# Lecture Notes: Single Changes in a Nanobody Against a PadR Family Regulator

The target is a PadR family transcriptional regulator from Bacillota; the sequence shown may be one domain of it.

Target sequence: MYKLYILLLELMNMKNKTSISLNEPSFYILLALSKESMSGYELTRNILNITKGRLEVRTGTMYPTLKKLVDLNLIEQVDESSQERNKKTYQLTEEGKKALQDEVDMLKEKLEEVKLIMNET

Starting nanobody, numbered sequentially from its first residue: QVQLQESGGGLVQAGGSLRLSCAASGNTSSIWGMGWYRQAPGKEREFVASISWNGRTDYADSVKGRFTISRDNAKNTVYLQMNSLKPEDTAVYYCAVSSNILADPREDYDYWGQGTQVTVSS

This is the structural model for those sequences.
């Protein structure tokens, strides 16, 4: 019983290694980075602009979220030029681009499902 | 900002196989989707296959089961494996890429290659 349970958990983990549902700050961080690399400060401003004031990702949420995304290998910190050595910027990894595309595809699917239901009148 | 170089075209007998390649260079970080189109003499250009960054594929009905699109993201290269080729597959094959994550995989391509000729003899 116990050994089989552990084996099942390992098999499930292998099947779902890259399948991640993004919370809202994580989604907008990846979306903003899809255009260019940014610092945490630039991300806060860009996300606020993208969402027209709805979402402000302040320092207390921004930097723990950035750390999580780095640990998941969805973003990476990049070195600036020697003239901007103290500026910490981030960019998408290949896995981050994949995760963003997966999320966008899911949003498209949900919209089509709404259209299907609304057309069944 | 993105340049595309196609290769792998040629002459093949019906029932044979070819593999097309398309390498992207330039601002490759902006690529979200890649695809293949073809144009036979006197006909309109038609969609063949597409692949998104996350690996989702789409195929024209006329090539399903015979053609396979794949890519190597690290090399920014897309491939079209064409099996069971027919004379009707004779065309210039064009590689295309989209820089828009929302692009329709059948319609919205920003950059195009020069094309590579595929000729299938009976």
């Amino acid at each position: 019983m116990y050994k089989l349970y552990i084996l099942l958990l390992e098999l499930m983990n292998m099947k779902n290694k890259t399948s991640i549902s993004l919370n809202e700050p994580s989604f907008y961080i990846l979306l903003a980075l899809s255009k260019e690399s940014m610092s945490g400060y630039e991300l806060t401003r860009n996300i606020l602009n993208i969402t027209k004031g709805r979402l402000e990702v302040r320092t207390g949420t921004m930097y723990p979220t950035l750390k999580k995304l780095v640990d998941l290998n969805l973003i990476e910190q990049v070195d600036e030029s020697s003239q901007e050595r103290n500026k910490k910027t981030y960019q998408l990894t290949e896995e981050g681009k994949k995760a963003l595309q997966d999320e966008v595809d899911m949003l498209k699917e949900k919209l089509e499902e709404v259209k299907l239901i609304m057309n069944e009148t | 900002q993105v340049q595309l170089q196609e290769s792998g075209g040629g002459l093949v007998q019906a029932g044979g196989s070819l593999r097309l390649s398309c390498a992207a260079s330039g601002n490759t970080s902006s690529i979200w989707g890649m695809g293949w189109y073809r144009q036979a003499p006197g006909k309109e250009r038609e969609f063949v296959a597409s692949i998104s960054w996350n690996g989702r594929t789409d195929y024209a009905d006329s090539v399903k089961g015979r053609f396979t699109i794949s890519r190597d993201n690290a090399k920014n290269t897309v491939y079209l494996q064409m099996n069971s080729l027919k004379p009707e597959d004779t065309a210039v094959y064009y590689c295309a890429v989209s820089s828009n994550i929302l692009a329709d995989p059948r319609e919205d391509y920003d950059y195009w290659g020069q094309g590579t000729q595929v000729t299938v003899s009976s």

Every structure and every binding outcome in these notes was computed, and none was measured in a laboratory.

## W32Y

The first mutant changed Trp32, in the nanobody's first binding loop (CDR1), to tyrosine. Trp32 had packed against the target's Lys97, Leu100 and Gln101.

The mutant was predicted to bind worse, so the starting nanobody remained the best design so far. Tyr32 packed against the target's Ser34 and Lys97, and its side chain hydrogen-bonded to the backbone of Ser34. Elsewhere, the backbone of the binder's Ser99 gained a hydrogen bond to the target's Lys35. The new polar contacts probably did not make up for the lost cover over Leu100 and Gln101.

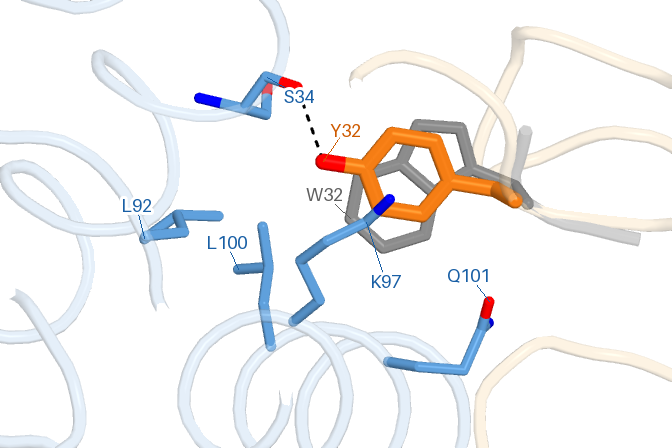
W32Y, with the old side chain in gray, the new one in orange and the target's Ser34, Leu92, Lys97, Leu100 and Gln101 in blue. Here and below, any dashes link polar atoms that lie close in one sampled model; the text counts only contacts that most of the models share.

## W32L

The same tryptophan, with the same three target contacts, was next changed to leucine.

Predicted affinity fell sharply, and Trp32 was kept. The model gave no reliable placement for this mutant, so its contacts could not be read. Leucine is greasy but much smaller than tryptophan and has no aromatic ring, which may be why it was a poor substitute.

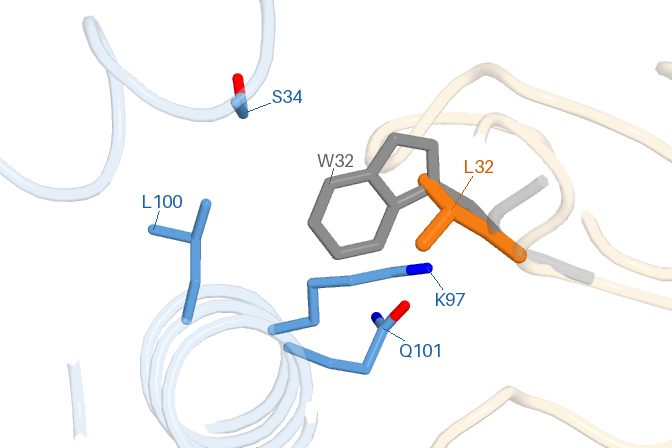
W32L, shown with the target's Ser34, Lys97, Leu100 and Gln101.

## N54S

Asn54 sits in the second binding loop (CDR2). It had packed against the target's Lys98 and Gln101 and hydrogen-bonded to Asp102 and Asp105. This change made it serine.

Predicted binding was about the same, and the best design so far was left unchanged. Ser54 kept only the hydrogen bond to Asp102. Serine is also small and polar, so it probably fitted the same space, even with fewer contacts.

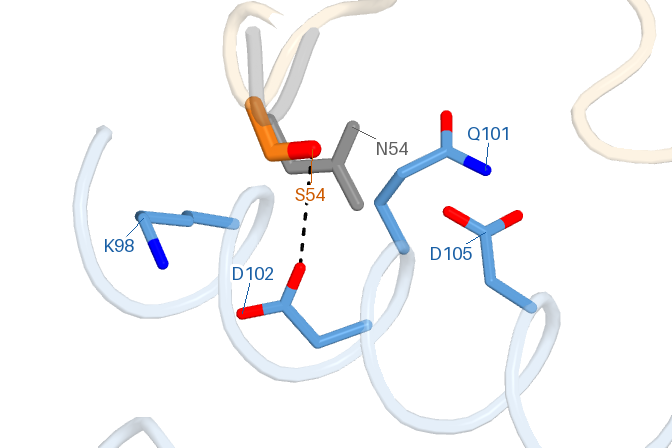
N54S, shown with the target's Lys98, Gln101, Asp102 and Asp105.

## I31D

Ile31, in CDR1, had one listed contact: a hydrogen bond from its backbone to the target's Lys97. The change to aspartate put a negative charge on its side chain.

The mutant ranked far worse in the predictions, and Ile31 stayed. No trustworthy pose came out of the modelling. A negative charge near a lysine might have been expected to help, but here it did not. The listed contact does not involve the side chain, so it cannot explain the loss; the loop may have needed a greasy residue here.

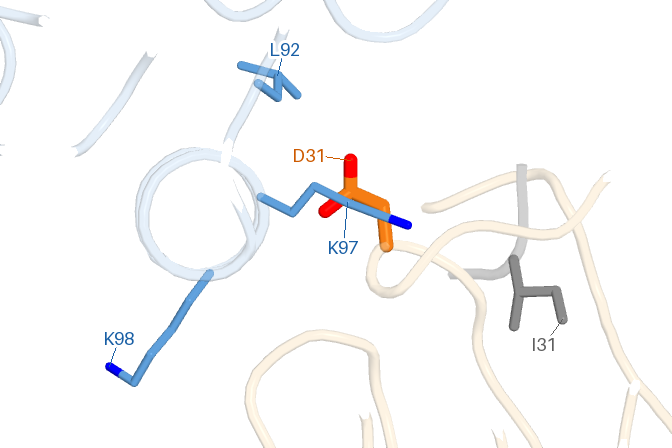
I31D, laid onto the earlier design's pose, with the target's Leu92, Lys97 and Lys98.

## N54R

This mutant returned to Asn54, with its contacts to the target's Lys98, Gln101, Asp102 and Asp105, and changed it to arginine.

There was a large predicted loss, and the change was not carried forward. The modelled complex was too uncertain for new contacts to be described. Arginine could in principle have paired with the two aspartates, but it is much longer than asparagine and brings a positive charge close to Lys98. Its size, its charge or both may have counted against it.

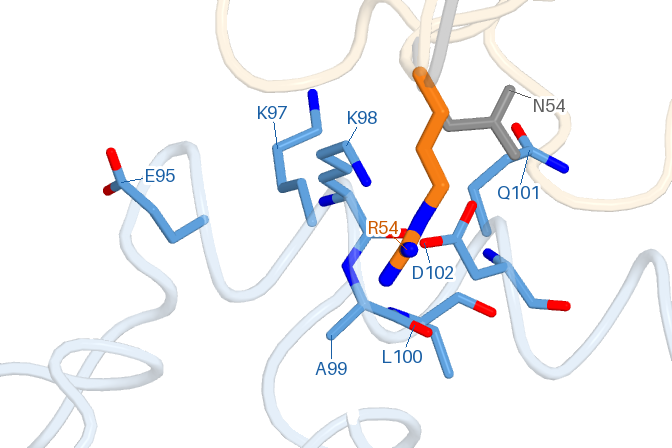
N54R, laid onto the earlier design's pose, with the target's Glu95, Lys97, Lys98, Ala99, Leu100, Gln101 and Asp102.

## L102D

Leu102 lies in the third binding loop (CDR3), where it had made only slight contact with the target's Val104 and Lys108. The change was to aspartate.

Predicted binding was far weaker, and Leu102 was retained. The mutant had no dependable pose. So large a drop is not explained by such light contacts. Swapping a greasy side chain for a charged one may have disturbed the loop itself, though the model does not show this.

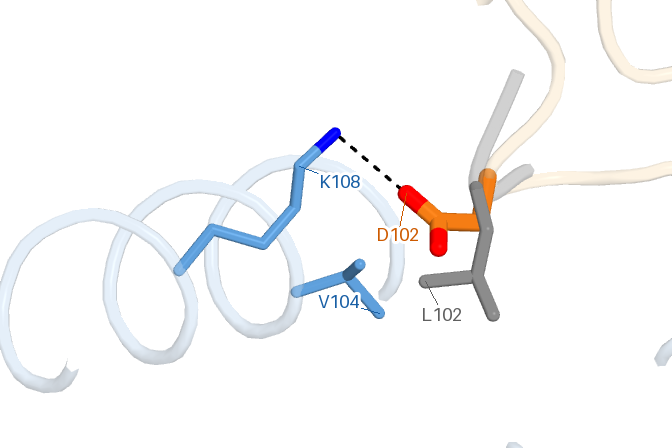
L102D, shown with the target's Val104 and Lys108.

## I101T

Ile101, the neighbor of Leu102 in CDR3, had packed against the target's Leu100, Gln101 and Val104. It was changed to threonine.

The mutant was predicted to bind worse, and the best design so far still carried Ile101. Thr101 held no lasting contact with the target, although the binder's Leu102 now packed against Val104. Threonine is smaller and more polar than isoleucine, so it was probably less suited to the greasy surface of Leu100 and Val104.

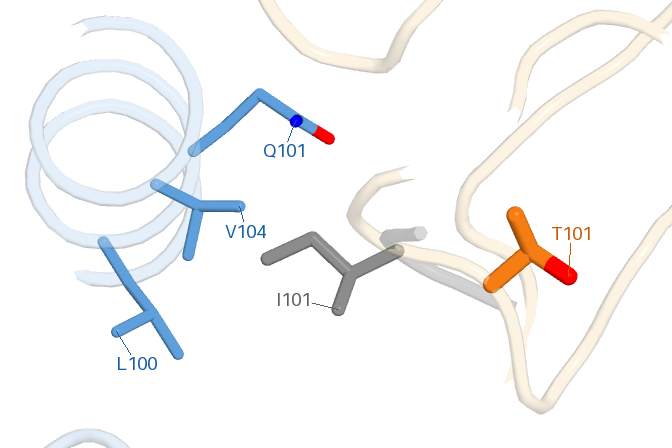
I101T, shown with the target's Leu100, Gln101 and Val104.

## N54Q

Asn54, still packed against the target's Lys98 and Gln101 and hydrogen-bonded to Asp102 and Asp105, was changed to glutamine. Glutamine has the same end group on a longer side chain.

Predicted affinity fell, and asparagine was kept. Gln54 touched Gln101 and hydrogen-bonded to Asp102. Around it, the binder's Trp53 lost its packing on Lys98, and Arg56 lost both its packing and its salt bridge with Asp105. In CDR1, Asn27, Ser30 and Trp32 gained contacts with the target's Lys35 or Ser34. The extra length probably unsettled the neighboring contacts.

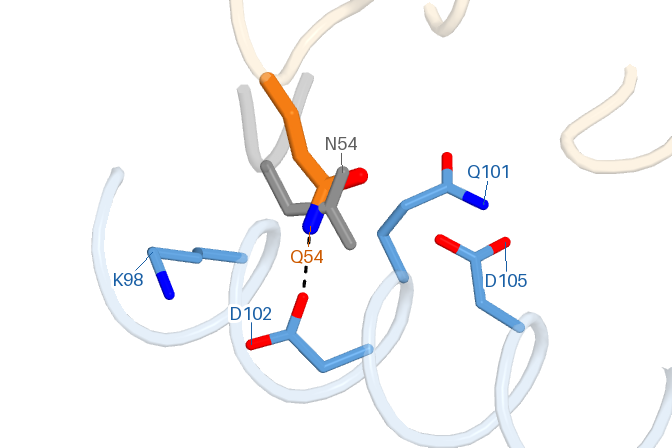
N54Q, shown with the target's Lys98, Gln101, Asp102 and Asp105.

## I31T

Ile31, known only for its backbone hydrogen bond to the target's Lys97, was changed to threonine, which is polar but uncharged.

This mutant also ranked far worse in the predictions, and Ile31 remained in place. Again the modelling offered no pose that could be relied on. Since both aspartate and threonine did badly, the trouble was probably not charge alone; loss of the greasy side chain is common to both.

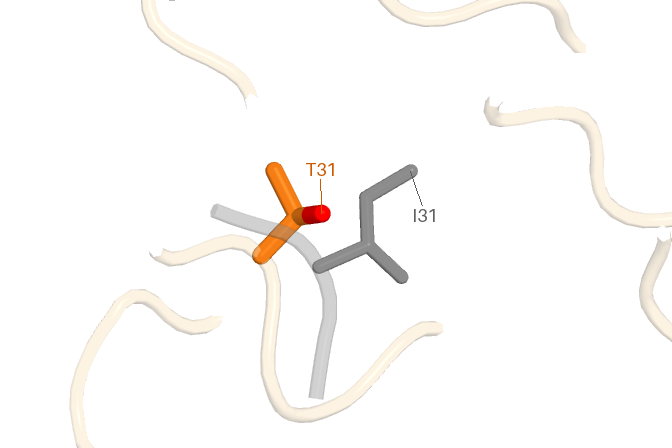
I31T, with no target residue close enough to be drawn.

## W53D

Trp53, in CDR2, had packed against the target's Glu94, Lys97 and Lys98, and its side chain had hydrogen-bonded to the backbone of Glu94. The change was to aspartate.

The predicted loss was large, and Trp53 was kept. No believable placement emerged. Aspartate is far smaller, has no ring to lay over the lysines' long side chains, and carries the same negative charge as Glu94, so a poor fit is plausible.

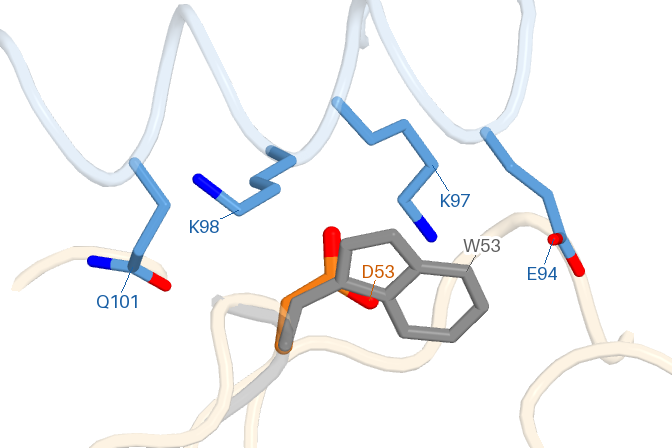
W53D, laid onto the earlier design's pose, with the target's Glu94, Lys97, Lys98 and Gln101.

## N54A

Asn54 was now cut back to alanine, which removed the group that had hydrogen-bonded to the target's Asp102 and Asp105.

Predicted binding hardly moved, and the best design so far was unchanged. Ala54 still packed against Gln101, while the binder's Arg56 lost its salt bridge with the target's Glu109. The hydrogen bonds of Asn54 therefore seemed to add little to the prediction, and a small residue was enough.

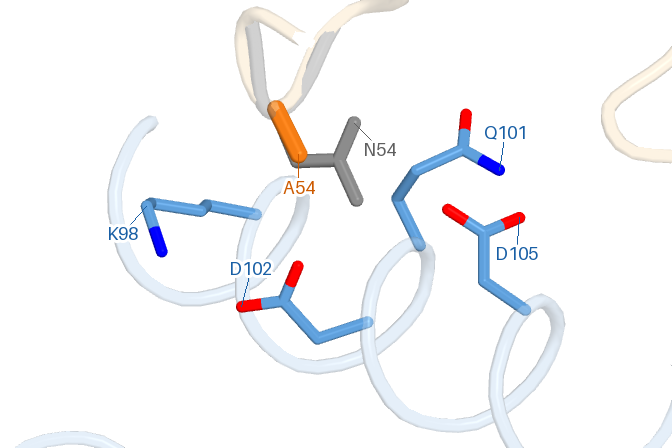
N54A, shown with the target's Lys98, Gln101, Asp102 and Asp105.

## S29P

Ser29, in CDR1, had hydrogen-bonded through its backbone to the target's Lys97. It was changed to proline, a residue with a stiffer backbone.

The mutant ranked about level with its parent, and Ser29 stayed. Pro29 had no stable contact with the target, and Ile31 lost its backbone hydrogen bond to Lys97, but the binder's Ser30 gained a hydrogen bond to that same lysine. This exchange may have balanced the losses.

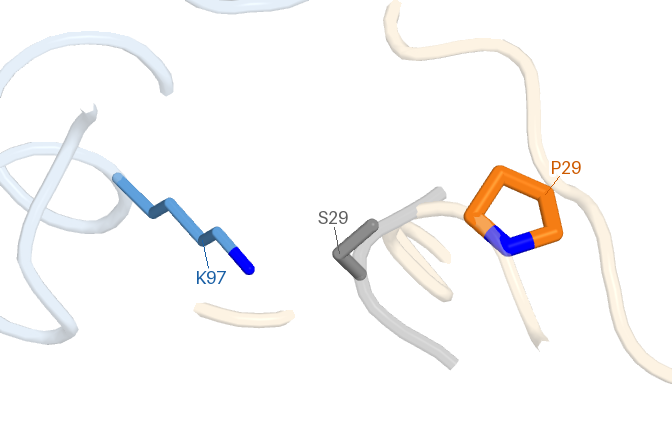
S29P, shown with the target's Lys97.

## S29W

The same serine, with its backbone hydrogen bond to the target's Lys97, was changed to tryptophan, the largest side chain.

The mutant was predicted to bind better and became the best design so far, so Trp29 was carried forward. The contacts do not explain the gain: the backbone hydrogen bond to Lys97 was unchanged, no new contact was listed, and the binder's Arg56 lost its packing on Asp105.

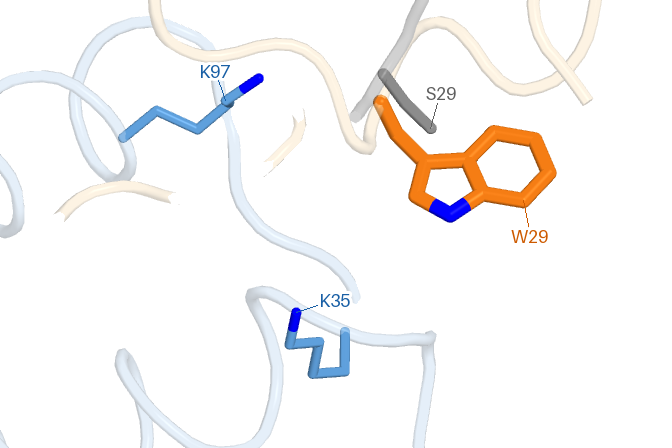
S29W, shown with the target's Lys35 and Lys97.

## W29Y

Trp29, whose one listed contact was the backbone hydrogen bond to the target's Lys97, was changed to tyrosine.

There was a further predicted gain, and Tyr29 replaced Trp29 in the best design so far. The bond to Lys97 remained. The new side chain packed against the target's Glu36, Gln91 and Leu92 and hydrogen-bonded to the backbones of Leu33 and Leu92. Tyrosine pairs an aromatic ring with a polar hydroxyl, which probably suited this mixed surface.

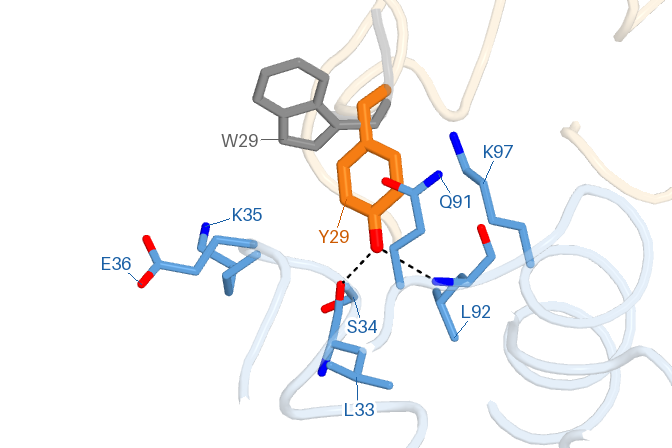
W29Y, shown with the target's Leu33, Ser34, Lys35, Glu36, Gln91, Leu92 and Lys97.

## Y29L

Tyr29, with its packing, its side-chain hydrogen bonds and its backbone bond to the target's Lys97, was changed to leucine.

Predicted binding was weaker, and Tyr29 was kept. Only the backbone hydrogen bond to Lys97 survived. Leucine is greasy but has neither ring nor hydroxyl, which probably accounts for the lost contacts.

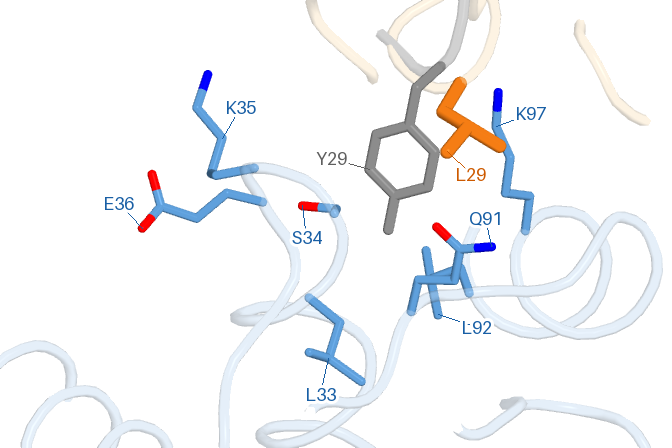
Y29L, shown with the target's Leu33, Ser34, Lys35, Glu36, Gln91, Leu92 and Lys97.

## Y29D

The same tyrosine, with the same set of contacts, was changed to aspartate.

This mutant also ranked worse in the predictions, and the best design so far held on to Tyr29. Asp29 likewise kept only the backbone hydrogen bond to Lys97. It is small and charged, so it probably could not replace the tyrosine's packing.

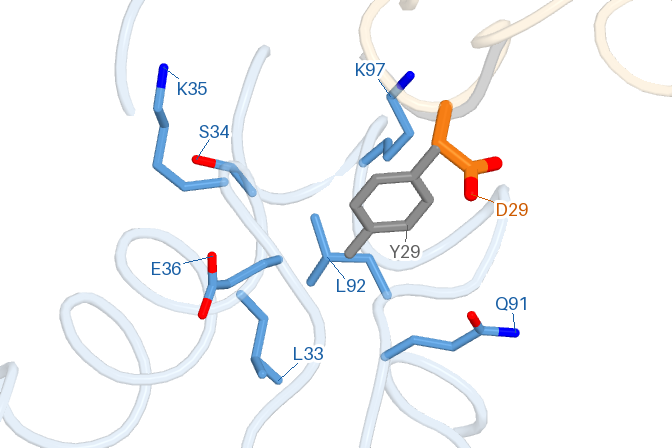
Y29D, shown with the target's Leu33, Ser34, Lys35, Glu36, Gln91, Leu92 and Lys97.

## N54L

With Tyr29 in place, Asn54 packed against the target's Gln101 and hydrogen-bonded to Asp102 and Asp105. It was changed to leucine.

Predicted affinity dropped steeply, and Asn54 was kept. Leu54 packed against Lys98, Gln101 and Asp102. The binder's Asn73 gained packing on Glu94, while Tyr29 lost its packing on Leu92 and Ala74 lost a backbone hydrogen bond to Glu94. A bulky, greasy side chain probably sat poorly beside the aspartates.

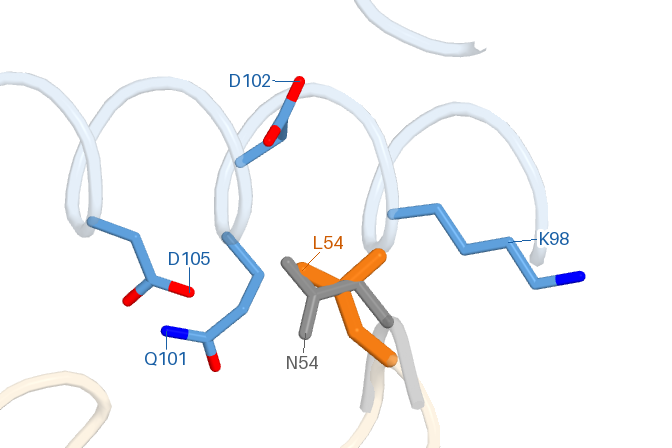
N54L, shown with the target's Lys98, Gln101, Asp102 and Asp105.

## The Final Design

The overall best was the nanobody with Tyr29. It differed from the start by the single change S29Y, reached by way of tryptophan, and was predicted to bind far better than the start.

Final design: QVQLQESGGGLVQAGGSLRLSCAASGNTYSIWGMGWYRQAPGKEREFVASISWNGRTDYADSVKGRFTISRDNAKNTVYLQMNSLKPEDTAVYYCAVSSNILADPREDYDYWGQGTQVTVSS

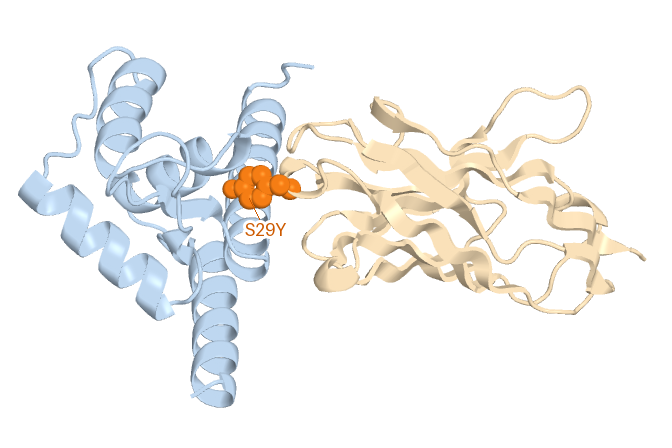
The whole final complex, with the target in pale blue, the binder in pale orange and the side chain that differs from the start as orange spheres.

## What This Target Wants from a Binder

The predictions favored tyrosine at position 29, where its side chain could both pack and hydrogen-bond around the target's Leu33, Glu36, Gln91 and Leu92. Tryptophan came second; leucine and aspartate each fell short of tyrosine.

They also favored large aromatic residues at 32 and 53, over the target's helix around Glu94, Lys97 and Leu100. Tryptophan did better than tyrosine or leucine at 32, and aspartate failed at 53, the only alternative tried there.

Greasy residues were favored in three more places. Ile101 packed against Leu100 and Val104. Ile31 and Leu102 also mattered, though their contacts do not show why.

Position 54 called for a small side chain. Asparagine, serine and alanine ranked about equally, while glutamine was worse and arginine and leucine far worse. Arg56 paired with the target's Asp105 in the final model, but it was never changed, so its importance is untested.

The predictions advise against bulk at 54, and against aspartate at 29, 31, 53 and 102, even with the target's lysines close by.